The target is the thiamine biosynthesis protein ThiS from Thalassolituus.

Target sequence: MSNLLIKIVFNGELKSVSSKFTLLQILEQEGYPIPPDSKDAERNETEHGKRYIAAVNQRIISADDYWQIRLQPNDTIDVLGVITGG

Starting minibinder sequence: SPEEATNRLIRQLFRIQRELYDQIPAKRNGGKISVGDIRKELEKFLKRFIKEVKNAPSSPDFSKEELIDLAYDLRDQVEELLDRIASQ

Structure prediction before any mutation:
Amino acid sequence: MSNLLIKIVFNGELKSVSSKFTLLQILEQEGYPIPPDSKDAERNETEHGKRYIAAVNQRIISADDYWQIRLQPNDTIDVLGVITGG
Amino acid sequence: SPEEATNRLIRQLFRIQRELYDQIPAKRNGGKISVGDIRKELEKFLKRFIKEVKNAPSSPDFSKEELIDLAYDLRDQVEELLDRIASQ
Repeated sequence: MSNLLIKIVFNGELKSVSSKFTLLQILEQEGYPIPPDSKDAERNETEHGKRYIAAVNQRIISADDYWQIRLQPNDTIDVLGVITGG
Repeated sequence: SPEEATNRLIRQLFRIQRELYDQIPAKRNGGKISVGDIRKELEKFLKRFIKEVKNAPSSPDFSKEELIDLAYDLRDQVEELLDRIASQ
């Protein structure tokens, strides 16, 4: 299977990524941490900024699904939250 | 319901983010958009959004403080993008 580069829009910036990348891989490449366990015992941590929410083409994607979401050319990825963790 | 209200608030954040980001990458054919105008639009939205959050029912999924933090994170994201474009 050939490795193709596709163009996507990530938080308003055009980027070329491998067509094999999942949403999780793109998020990790952009510096976003792996999503925390939803049953974290210390919910009142002062570092709430490590939580983020991602949407693809205006559809909010559950963090449990990031690892299996594939992108298409011209997809838009919008992420809110943790922007200084990079 | 509280979950529906929270989802509507989060969708508002994504909509304004997308609207602002669509303006910025286009690089304004003709150079019509200013950074100052984008910042004013964002500030106006944030004031309105924070009011809506304070008036909305609380949700166990996202506290009002978390929603306001997301709004300020959006402001920071937009300002970082504007700074990168201005430096190019």

All structures and binding outcomes here are computed predictions, and none has been checked by experiment.

## Mutant 1: K32P, F62W, Q77A

With K32P and F62W in the binder's loops and Q77A in helix 3, predicted affinity rises. W62 lies against target R51 and I53, as phenylalanine did, but offers a broader ring. A77 gives up a hydrogen bond to the target's V79 backbone, and position 32 has no lasting contact before or after. Elsewhere, binder D61 gains a salt bridge to target R51, and binder D73 meets target V82. The larger ring may help, but no single mutation can be credited. All three enter the baseline.

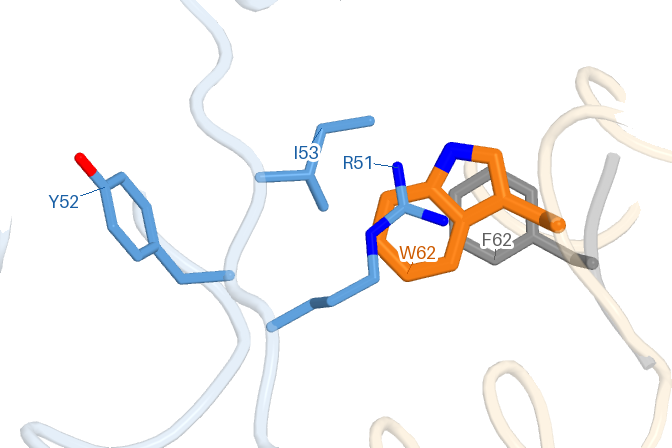
F62W beside target R51, Y52 and I53, with the old side chain gray, the new one orange and target residues blue. In every panel, a dashed line is a polar contact in that particular model; the text goes by what most predictions agree on, which may be fewer bonds.

## Mutant 2: R18K, L42F, W62E

Combining R18K, L42F and W62E makes the design far less likely to bind, by the model, which cannot place it reliably. In the baseline, R18 on helix 1 touches target Q58, hydrogen-bonds to T76 and pairs with D78, while binder L42 on helix 2 has no stable contact. Lysine's shorter reach or the missing ring at 62 could be responsible.

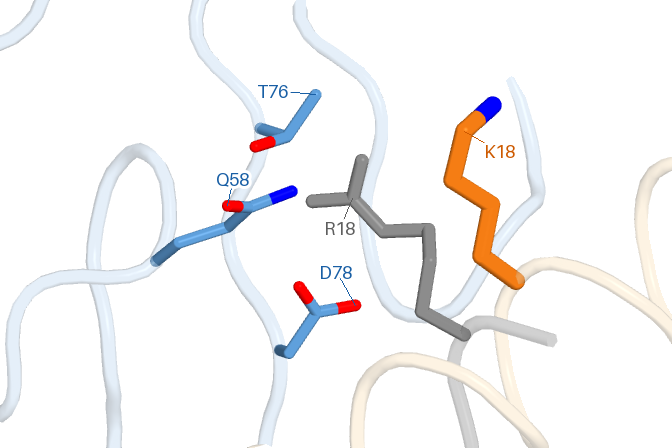
R18K near target Q58, T76 and D78, with the mutant overlaid on the baseline pose.

## Mutant 3: I10L, E66A, L70F

The mutations are I10L in helix 1 and E66A and L70F in helix 3, and the modelled interface deteriorates sharply. L10 still meets target I53 and I60, but A66 loses the salt bridge to target R51. F70 contacts target R51 and I53 instead of L80, while binder D61 and W62 both lose hold of R51. The bulky new ring may disturb the loop's grip there.

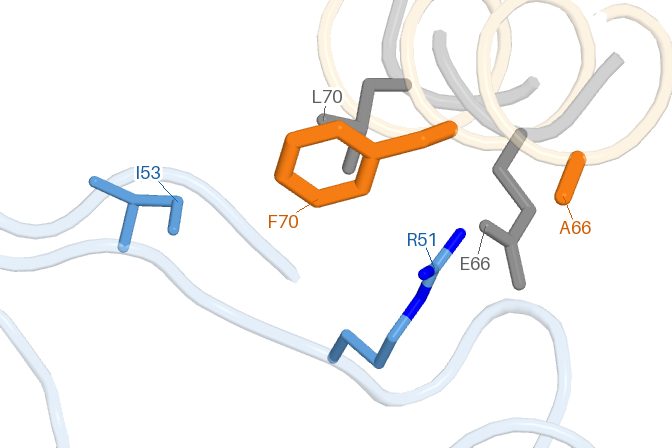
L70F and E66A by target R51 and I53, with the baseline binder overlaid on the new pose.

## Mutant 4: R11E, Q17R, D73L

Together, R11E, Q17R and D73L are predicted to destabilize the complex severely, leaving no dependable binding arrangement. On baseline helix 1, R11 rests against target I60, and Q17 grazes target N11, D78, V79 and L80. On helix 3, D73 forms a salt bridge with target K50 and touches G81 and V82. Every mutation alters charge, and their effects cannot be separated.

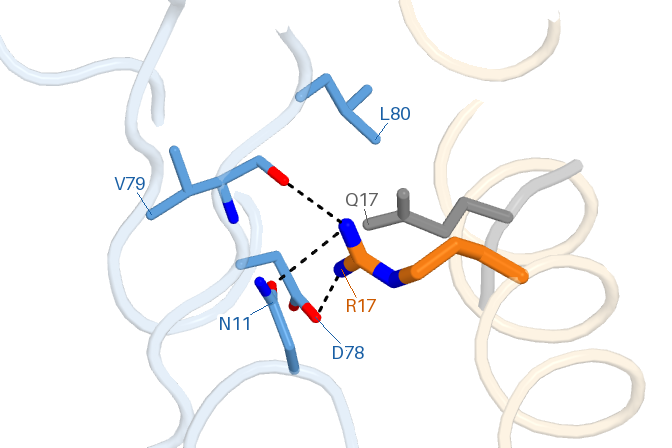
Q17R beside target N11, D78, V79 and L80.

## Mutant 5: Q17V

Q17V alone is expected to reduce affinity greatly. The binder no longer docks convincingly, although its Q17 made only glancing contacts. Valine is shorter, nonpolar and branched close to the backbone, so it may suit neither helix 1 nor this partly polar patch of the target.

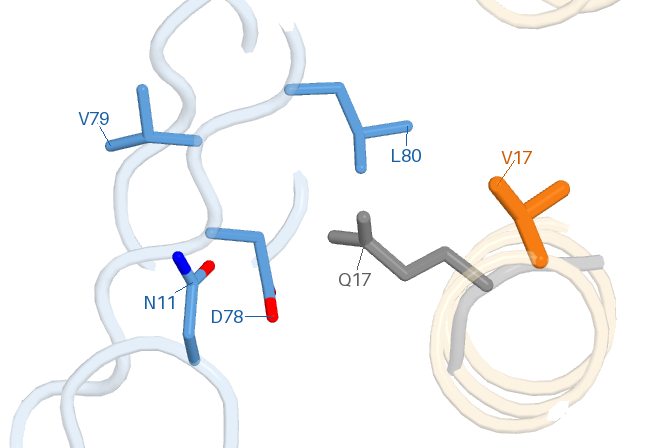
Q17V with target N11, D78, V79 and L80.

## Mutant 6: L13I

After L13I in helix 1, predicted affinity falls steeply. Binder L13 sat against target L80, and the mutant has no trustworthy placement. Isoleucine matches leucine in size and hydrophobicity, which suggests that the position of the branch matters for this fit.

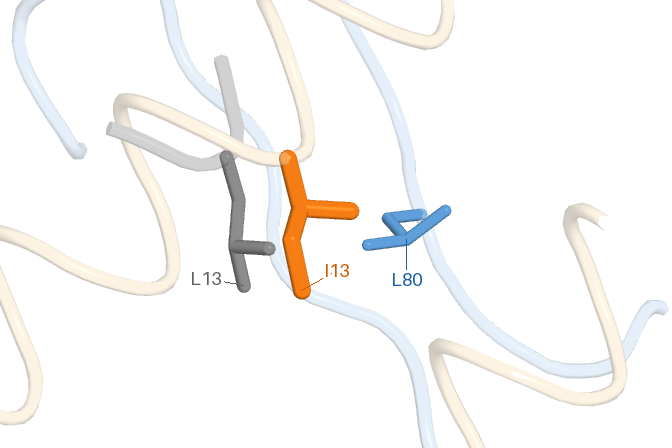
L13I next to target L80.

## Mutant 7: I85V

I85V, near the end of helix 3, leaves predicted affinity about the same. Neither side chain keeps contact with the target, so removing a methyl group plausibly costs little. The baseline retains I85.

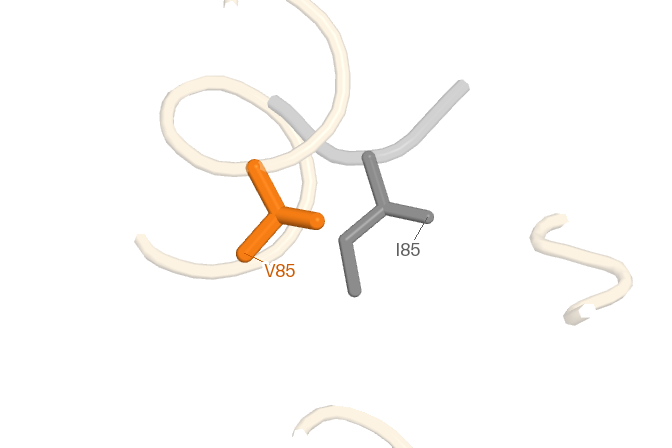
I85V, with no target residue near enough to draw.

## Mutant 8: F14G, Q17Y, R18S

With F14G, Q17Y and R18S along helix 1, the design is much less likely to bind, by the model, and its position becomes uncertain. Binder F14 had covered target I53, A54, A55, I60, D78, V79 and L80, a largely hydrophobic surface formed mostly by strands. Glycine removes that cover and tends to weaken helices. It is a likely culprit, though the other mutations may contribute.

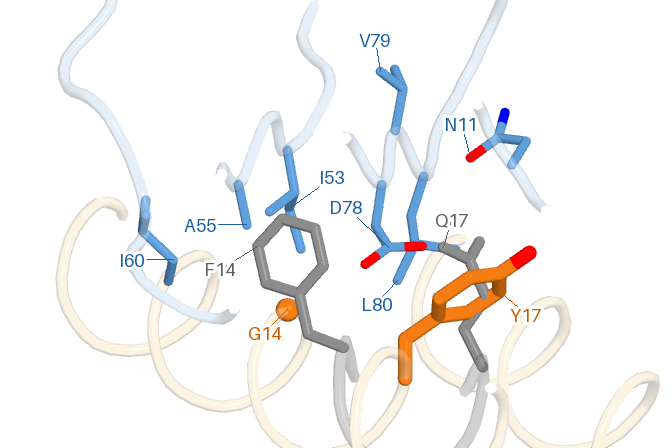
F14G and Q17Y among target N11, I53, A55, I60, D78, V79 and L80.

## Mutant 9: W62E

By itself, W62E is predicted to destabilize the complex strongly. The binder loop loses its ring against target R51 and I53, and neighboring D61 loses both its backbone hydrogen bond and its salt bridge to R51. New contacts from binder N7 to target I60 and binder L70 to target I53 do not compensate. An acid might seem a natural partner for arginine, but this site appears to need aromatic packing. This mutation could suffice to explain mutant 2.

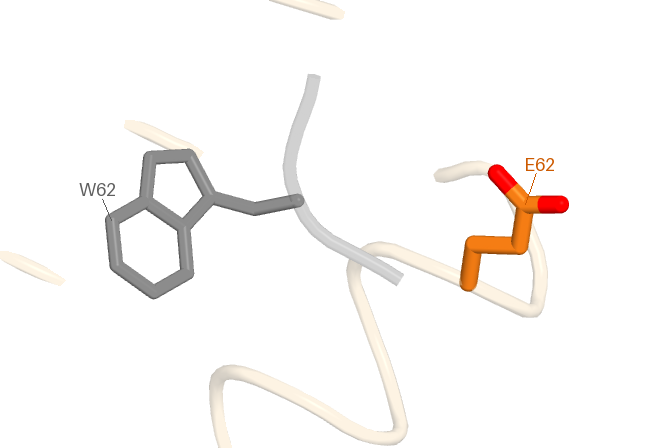
W62E, with the baseline binder overlaid on the new pose and no target residue close enough to show.

## Mutant 10: R18K, D61W, L74I

Under R18K, D61W and L74I, the modelled interface deteriorates badly. K18 keeps none of arginine's contacts with target Q58, T76 and D78. W61 retains the backbone hydrogen bond to target R51 but cannot form the salt bridge, and I74 on helix 3 only brushes target L80. Binder Q17 settles against L80, yet binder F14 and D73 leave target I60 and G81, respectively. Several losses probably add up.

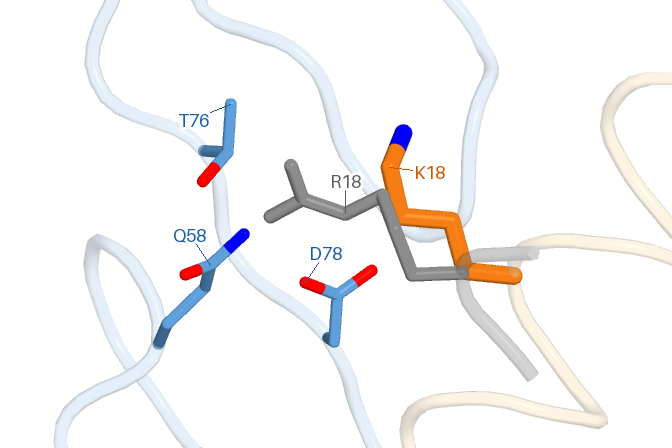
R18K beside target Q58, T76 and D78.

## Mutant 11: R11S, W62G, D73N

R11S, W62G and D73N are expected to reduce affinity drastically, and no reliable complex emerges. Glycine strips away the ring that met target R51 and I53, a plausible cause given mutant 9. Serine also shortens the reach toward target I60, and asparagine lacks the charge that paired with target K50.

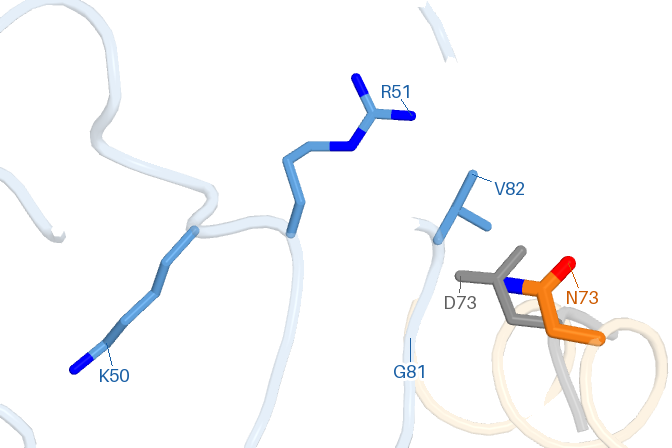
D73N near target K50, R51, G81 and V82.

## Mutant 12: E66R

When E66R reverses a charge on helix 3, predicted affinity falls. R66 leans on target K50 in place of the old salt bridge to R51. Binder D61 also loses its salt bridge to R51, and binder L74 leaves target L80. Positive charge may be unwelcome beside this basic patch.

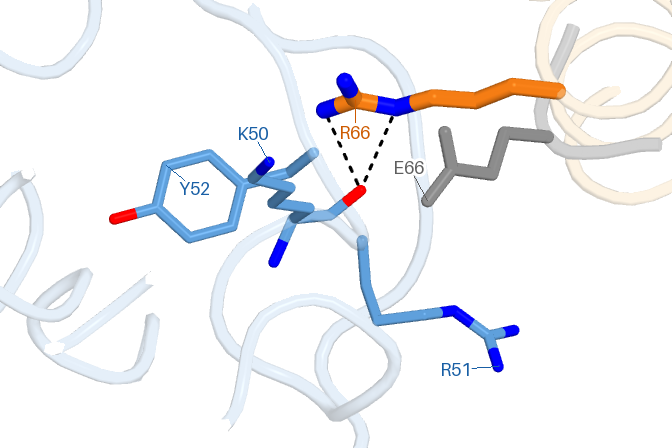
E66R with target K50, R51 and Y52.

## Mutant 13: E66A, L70V, L74V

Trimming the side chains of helix 3 with E66A, L70V and L74V makes binding far less likely, by the model. No credible docking remains. Both leucines had touched target L80, and valines may be too short to do so, while alanine cannot pair with target R51.

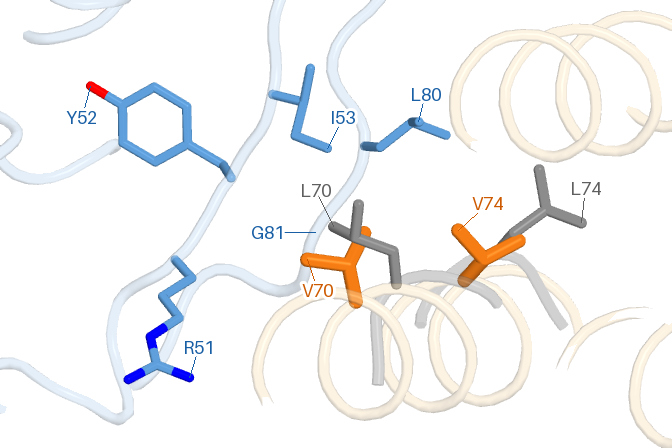
L70V and L74V near target R51, Y52, I53, L80 and G81.

## Mutant 14: I10V, R18H, W62E

The set I10V, R18H and W62E is predicted to destabilize the complex heavily, with no well-defined placement. W62E was already very damaging alone. We therefore learn little about the smaller valine facing target I53 and I60, or the histidine facing target Q58 and D78.

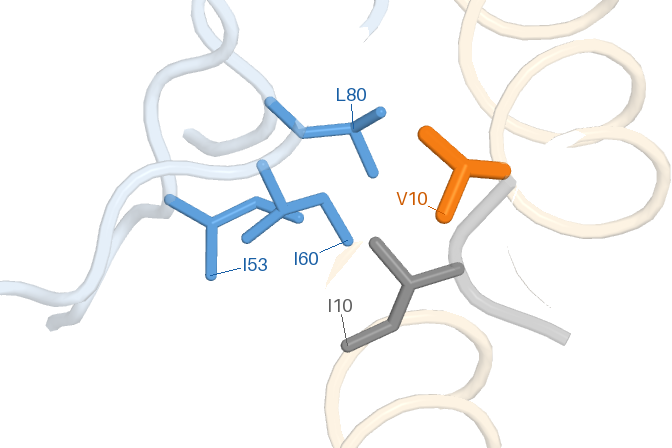
I10V beside target I53, I60 and L80.

## Mutant 15: E66Q

With E66Q, predicted affinity holds roughly steady, and the baseline keeps E66. Glutamine gives up the salt bridge to target R51 and touches target G49 instead. That bridge thus seems dispensable, suggesting that E66R suffers from arginine's charge or bulk more than from losing the acid.

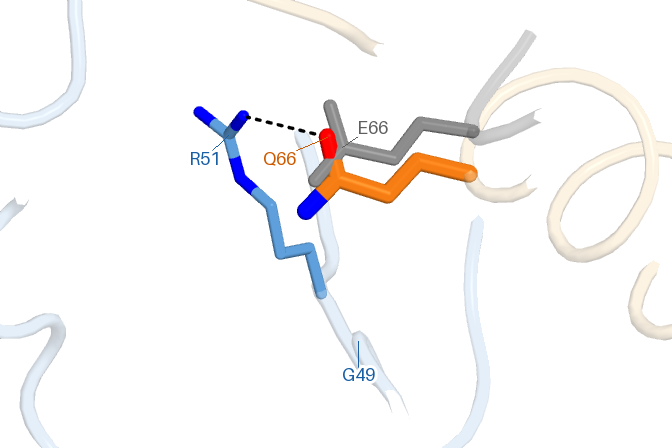
E66Q with target G49 and R51.

## Mutant 16: R11E, Y21H, L74M

R11E, Y21H and L74M leave the modelled interface about as good as before, and are not carried forward. Each keeps its partner: E11 and H21 on helix 1 meet target I60 and N11, respectively, and M74 meets target L80. Flexible, nonpolar methionine seems a fair substitute for leucine. Tolerance of R11E here points toward Q17R or D73L as the trouble in mutant 4.

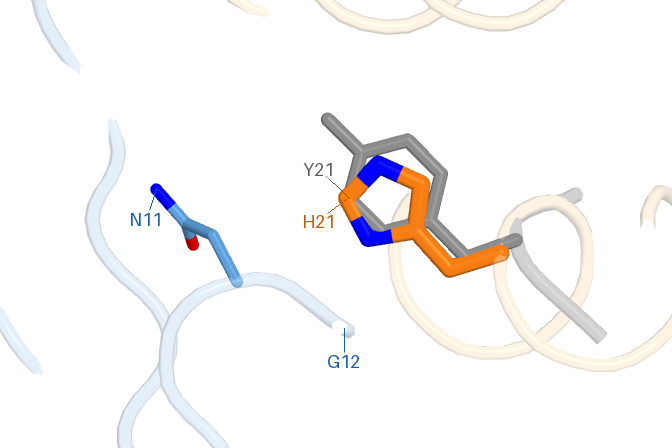
Y21H next to target N11 and G12.

## Mutant 17: L81R

L81R in helix 3 is expected to enhance affinity. In the baseline, this leucine has no persistent target contact. Arginine reaches out to hydrogen-bond with the backbone of target N11 and form a salt bridge with target E13. Its length and positive charge appear well matched to this polar, acidic spot, and the mutation joins the baseline.

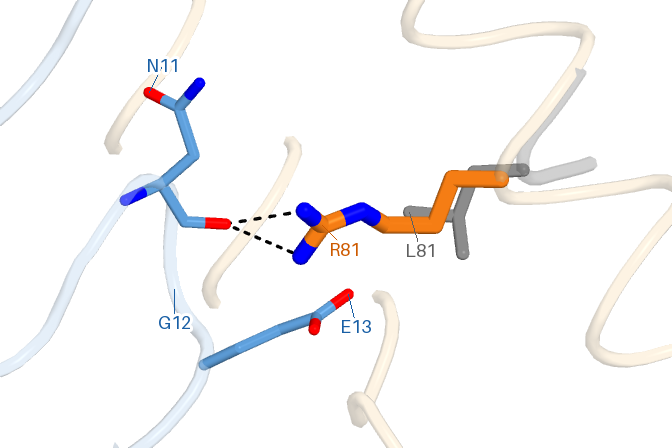
L81R beside target N11, G12 and E13.

## Mutant 18: Q17S, R18L, L70F

On adding Q17S, R18L and L70F, predicted affinity falls sharply, and the binder cannot be positioned with confidence. Serine shortens a side chain that skimmed the target around V79, and leucine cannot make the hydrogen bond from binder R18 to target Q58 seen in this baseline. L70F enlarges a residue facing target L80, as in mutant 3, but is never tested alone.

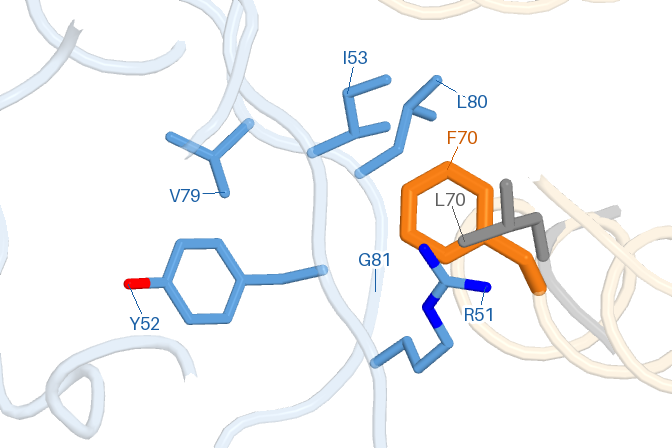
L70F near target R51, Y52, I53, V79, L80 and G81, with the mutant overlaid on the baseline pose.

## The resulting design

The best design is mutant 17, which carries K32P, F62W, Q77A and L81R. Its modelled interface is confidently placed and far better than that of the starting design.

Final sequence: SPEEATNRLIRQLFRIQRELYDQIPAKRNGGPISVGDIRKELEKFLKRFIKEVKNAPSSPDWSKEELIDLAYDLRDAVEERLDRIASQ

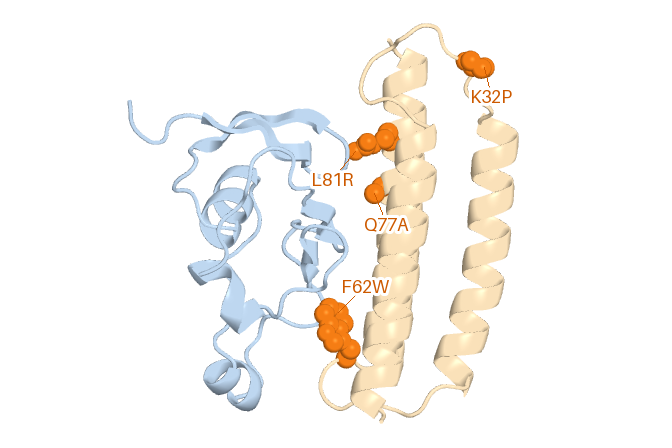
The whole final complex, with the target pale blue, the binder pale orange and side chains that differ from the start as orange spheres.

The predictions favor a closely fitted hydrophobic center over target I53, I60 and L80. Binder F14 spans it, supported by I10 and by leucines at 13, 70 and 74, with methionine also tolerated at 74. Beside this center, target R51 is best served by an aromatic ring at binder position 62, with D61 supplying a salt bridge and a backbone hydrogen bond. At the polar rim, they favor arginine at binder position 81, which joins binder R84 in pairing with target E13. Binder Q17 is worth keeping, and probably R18, though it was only changed alongside other residues.

The predictions argue against isoleucine at binder position 13, valine at 17, glutamate at 62 and arginine at 66, where glutamate or glutamine serves. More tentatively, because the evidence comes from combined mutations, they discourage removing the F14 ring, resizing L70 or placing a beta-branched residue at 74.